A surface that mixes greasy side chains with charged ones sets a binder a tricky problem: it must cover the hydrocarbon without stranding polar groups away from water. The largely helical site on the flagellar protein FliT from Sphingomonas is such a surface, with leucines, valines and tryptophans among acidic and basic residues.

The target sequence is: MDEVADLQAQLVALRMAVEGTWISLLNNDPDPVAMVAKLKDANIEAVNQLDASTPNARGLRDAVAAHTAHIWGSIEWQIQHAREPQTEQ

The starting design, a 91-residue minibinder, is: SSDEAQEIFKIIADIVDKTDDPEKIKTLIELAYYAANAALLNDLGPKEQTKIFKEVMKTELNFIIDKYKNSDDENIKELLKIIKEIIKLLD

Nothing here was measured; all structures and outcomes come from computational prediction. Each candidate changes the best binder so far, called the parent, and is compared with it.

What does P46E, at a binder loop proline with no steady target contact, do to complex formation? It is predicted to disfavour it strongly. The glutamate finds no partner either, and the binder's Ile29 and Glu30 lose interactions with target His67. Proline's rigidity may help hold the helices in position.

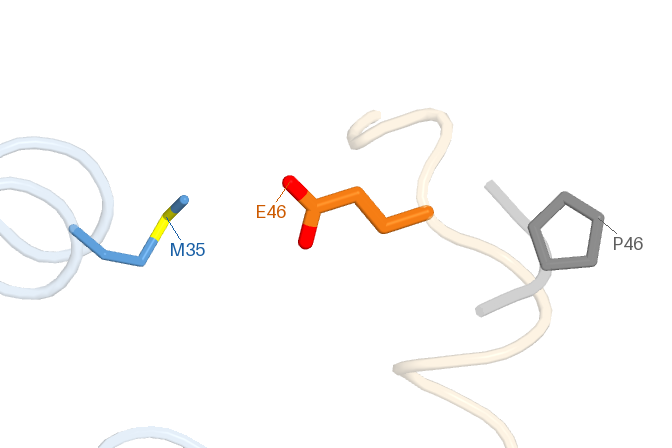
P46E near target Met35, with the old binder laid onto the new pose; in close-ups the old side chain is gray, the new one orange and the target blue. Here and below, any dashes link polar atoms that lie close in one sampled model; some don't hold up in repeat predictions, and the text doesn't count them.

Binder Tyr68, in helix 3, packs against and hydrogen-bonds to target Asp6 and Leu7. Does Y68I make the association less stable? No, predicted stability is about the same. Isoleucine keeps only the Leu7 packing, and binder Lys67 loses its salt bridge to target Asp6, suggesting that these polar links add little.

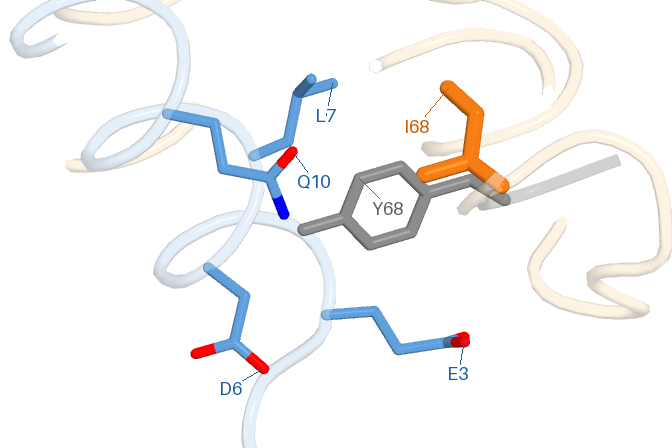
Y68I with target Glu3, Asp6, Leu7 and Gln10.

How does S71D, replacing a binder loop serine that hydrogen-bonds to target Glu3, affect the bound state? The modelled complex is destabilised. The hydrogen bond gives way to two neighbouring negative charges, which probably repel, especially with binder Asp73 already nearby.

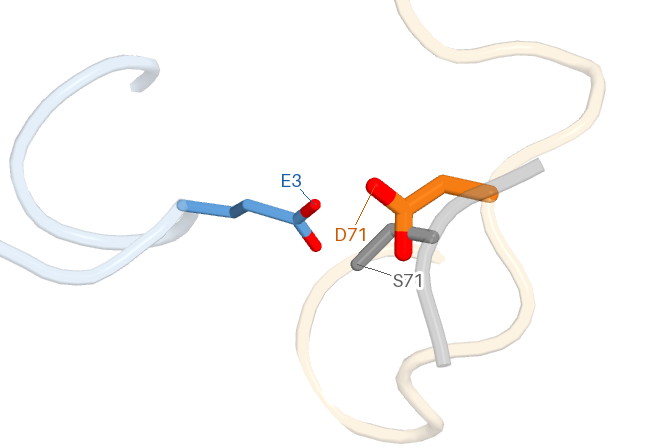
S71D beside target Glu3.

In helix 1, binder Asp17 touches and hydrogen-bonds to target Asn56. What does D17N mean for binding? It is predicted to impair it. The asparagine bonds to target Thr54 instead, and binder Phe9 loses contact with target Ala57. The charged side chain may seat this helix better.

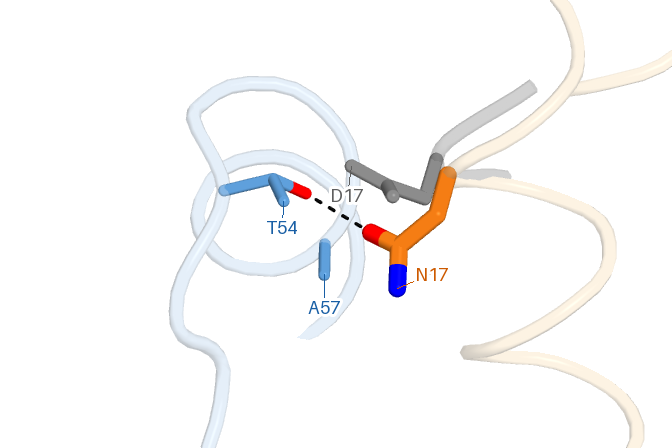
D17N with target Thr54 and Ala57, the old binder laid onto the new pose.

What becomes of complex formation with Q49K, where the binder's helix 3 glutamine rests on target Leu25? It is predicted to be favoured, and this candidate becomes the parent. The lysine makes no steady target contact, so the contacts leave the gain unexplained.

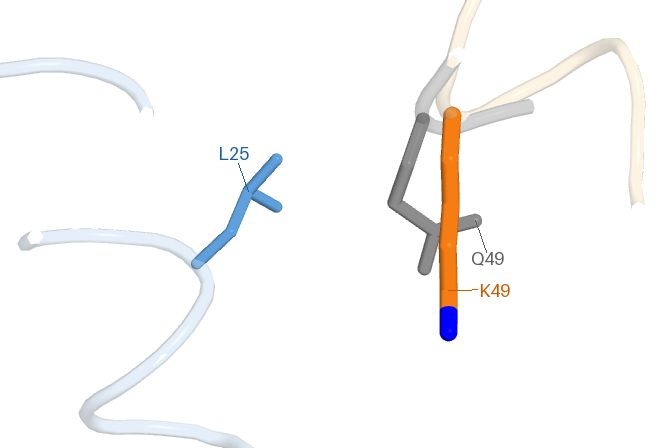
Q49K near target Leu25.

Binder Glu60, also in helix 3, lies against target Leu14. Does E60V loosen the association? Yes, it is predicted to be far less stable. Valine still touches Leu14, so that contact is not the explanation. Its branched side chain suits helices poorly, which may disturb the binder's shape.

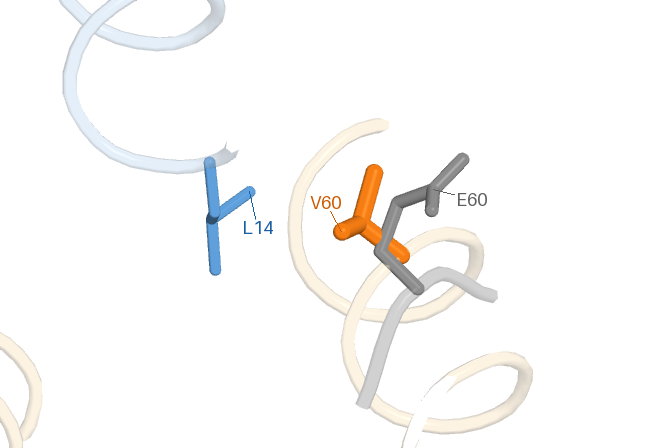
E60V against target Leu14.

Next door, binder Leu61 also packs against target Leu14. How does the bound state respond to L61G? In the model it is greatly destabilised. Glycine hardly reaches Leu14, and probably both leaves a cavity and makes the helix more flexible.

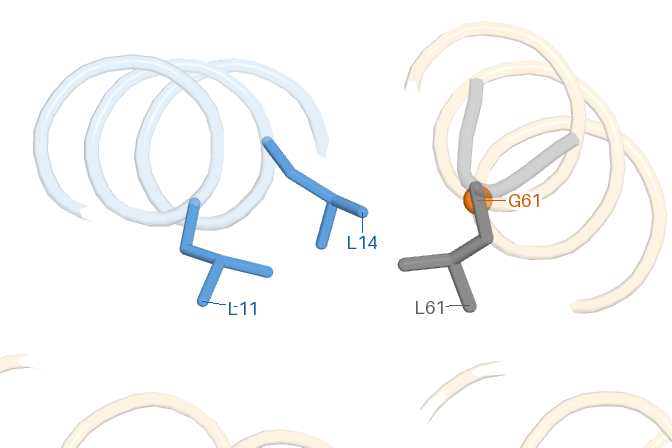
L61G with target Leu11 and Leu14.

Binder Tyr34, in helix 2, sits against target Leu11, Leu14 and Arg15, hydrogen-bonding to the backbone of Leu11 and Arg15. What about Y34F and binding? The prediction improves, giving a new parent. Phenylalanine keeps the packing without the hydrogen bonds, and binder Lys49 now reaches target Leu25. Burying a hydroxyl among leucines may cost more than its bonds repay.

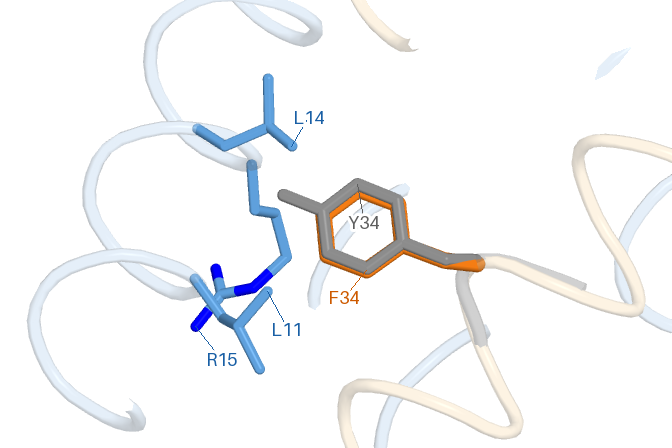
Y34F with target Leu11, Leu14 and Arg15.

Binder Glu30, in helix 2, touches target Leu11, forms a salt bridge with Arg15 and hydrogen-bonds to His67, while binder Tyr68 engages target Asp6 and Leu7. What do E30Q and Y68P together do to complex formation? They are predicted to disfavour it heavily. Glutamine retains only Leu11, and proline has no steady contact. Lost polar pairing and a proline-distorted helix are both plausible causes, and this candidate cannot separate them.

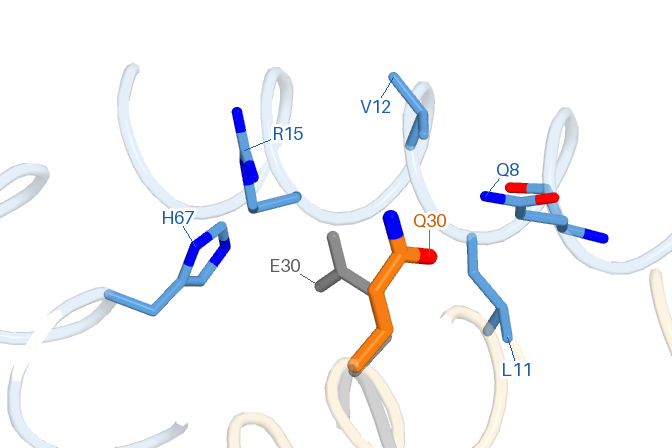
E30Q, one of the paired substitutions, with target Gln8, Leu11, Val12, Arg15 and His67.

Does Y68F, removing the hydroxyl from the binder tyrosine that bonds to target Asp6 and packs on Leu7, weaken the association? No, computed stability hardly moves, and the parent stays. The ring lies against target Glu3, Asp6 and Leu7. As with isoleucine, nonpolar packing seems sufficient.

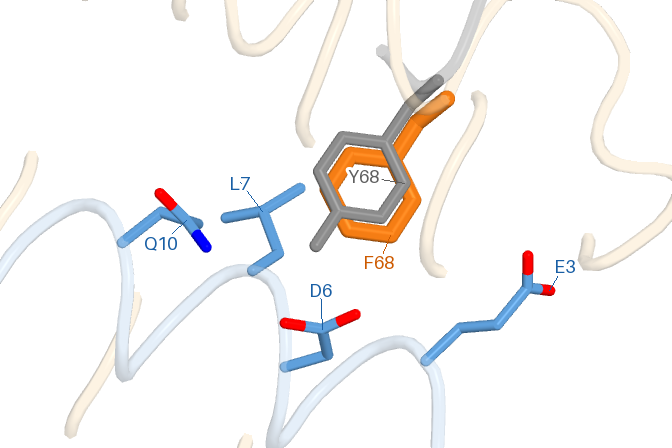
Y68F with target Glu3, Asp6, Leu7 and Gln10.

How does the bound state fare with E30T, at the binder glutamate that links target Arg15 and His67? It is predicted to be destabilised. Threonine keeps the contact with target Leu11 and hydrogen-bonds to Gln8, but loses both former polar partners. Glutamate's reach and charge probably matter here.

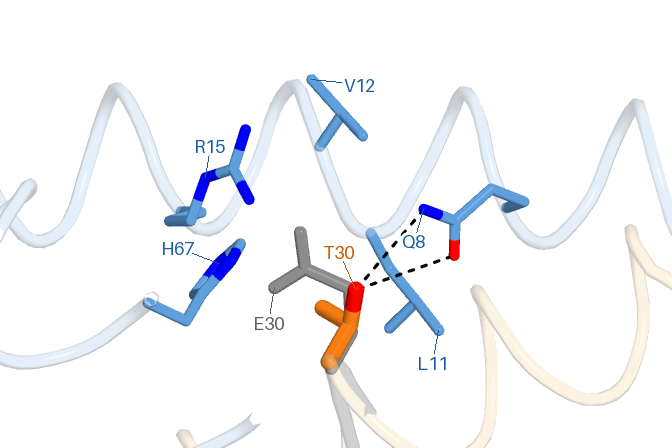
E30T with target Gln8, Leu11, Val12, Arg15 and His67.

Binder Asn37, in helix 2, hydrogen-bonds to target Asn43, and binder Tyr68 still meets target Asp6 and Leu7. What do N37E and Y68F together mean for binding? They are predicted to improve it, and both pass into the new parent. Glu37 hydrogen-bonds to target Trp22 instead, while Phe68 packs as it did on its own. Since Y68F alone changed little on the same parent, the glutamate, a good acceptor for the indole NH, is the likelier source of the gain, though it is never tried alone.

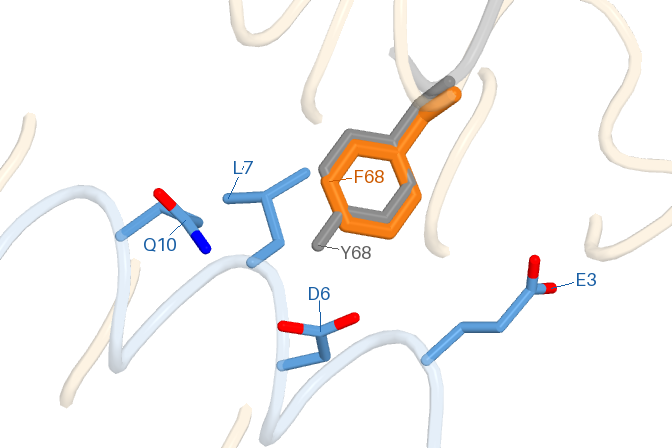
Y68F, introduced alongside N37E, with target Glu3, Asp6, Leu7 and Gln10.

What is the effect on complex formation of I76V, at a binder helix 4 residue touching target Glu3, Val4 and Leu7? Essentially none is predicted. The shorter valine lets go of Leu7, perhaps harmlessly because the binder's Ile64, Phe68 and Leu79 also cover it.

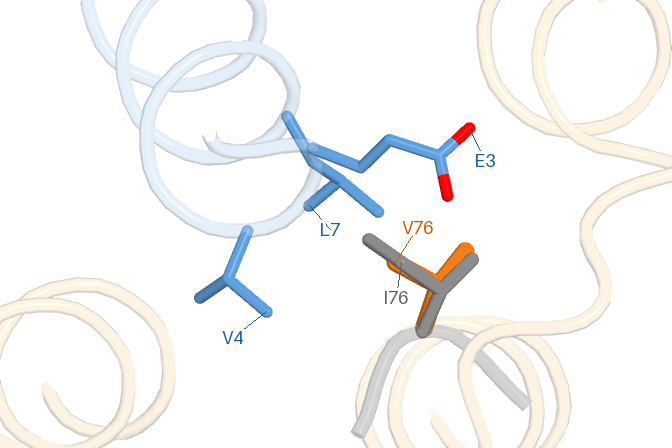
I76V with target Glu3, Val4 and Leu7.

Binder Leu40, in helix 2, rests on target Ala42 and Asn43. Does L40M make the association less stable? No, it is expected to be about as stable. Methionine keeps both contacts and adds target Trp22, but its flexibility may offset the extra packing.

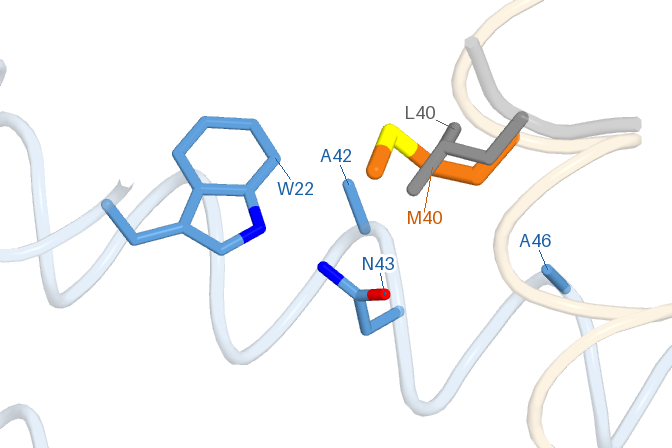
L40M with target Trp22, Ala42, Asn43 and Ala46.

Binder Phe53, in helix 3, covers target Val18, Thr21, Trp22 and Leu25. What impact does F53L have on the bound state? The modelled stability is roughly unaltered. Leucine loses Val18 but holds the other three, so this patch appears not to require an aromatic ring.

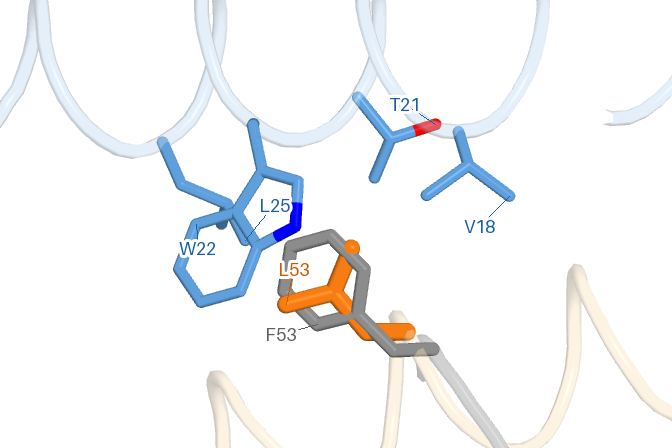
F53L with target Val18, Thr21, Trp22 and Leu25.

In binder helix 2, Thr27 touches target Gln8, and Leu40 touches target Ala42 and Asn43. What about T27I with L40F? Predicted binding barely changes, so the parent stands. Isoleucine adds contacts with target Val4 and Leu7, and phenylalanine with Trp22 and Leu39. Meanwhile binder Tyr33 loses its contact with target Arg15 and its hydrogen bond to Trp72, so gains and losses may cancel.

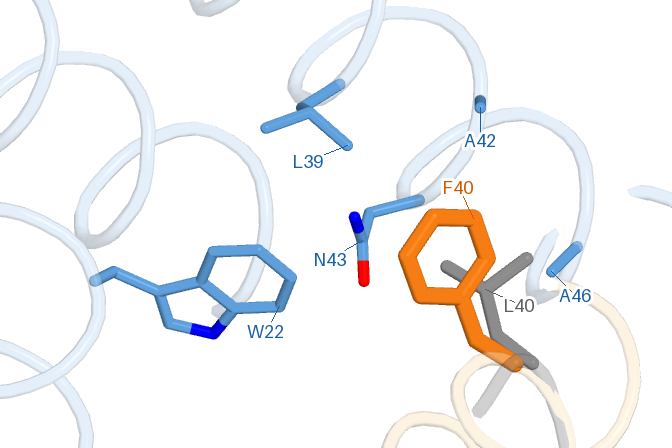
L40F, introduced alongside T27I, with target Trp22, Leu39, Ala42, Asn43 and Ala46.

The best design overall carries Y34F, N37E, Q49K and Y68F. It is predicted to bind far better than the start, with a confidently modelled interface.

Its sequence is: SSDEAQEIFKIIADIVDKTDDPEKIKTLIELAYFAAEAALLNDLGPKEKTKIFKEVMKTELNFIIDKFKNSDDENIKELLKIIKEIIKLLD

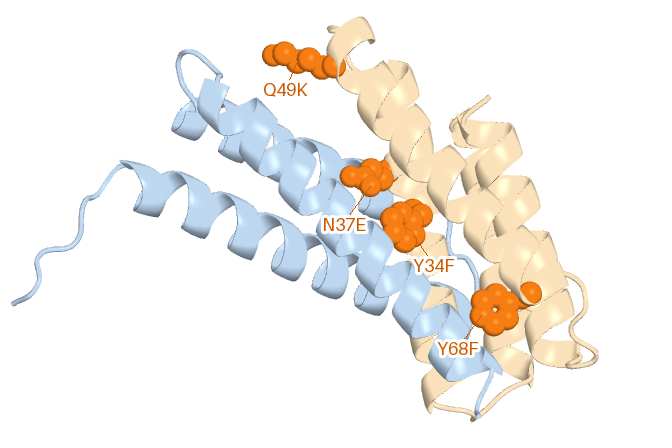
The final complex, with the target pale blue, the binder pale orange and the side chains that differ from the start as orange spheres.

The predictions favour a binder that covers the target's hydrophobic surface and places a few polar groups precisely. Around target Leu11 and Leu14, that means binder Phe34 and Leu61. Binder positions 53, 68 and 76 cover the patches around target Trp22 and Leu7, and tolerate somewhat smaller nonpolar side chains. Binder Phe9, Ile12 and Val16 pack against target Leu60, although none is varied here.

The preferred polar partners are binder Glu30 for target Arg15 and His67, Asp17 for Asn56, Ser71 for Glu3, and probably Glu37 for Trp22. Binder Lys49, Pro46 and Glu60 are also favoured, for reasons their own contacts do not reveal. The models argue against another acid beside target Glu3, against valine at binder position 60 or glycine at 61, and probably against proline within helix 3. Extra hydrophobic contact at binder positions 27 and 40 brings no predicted benefit.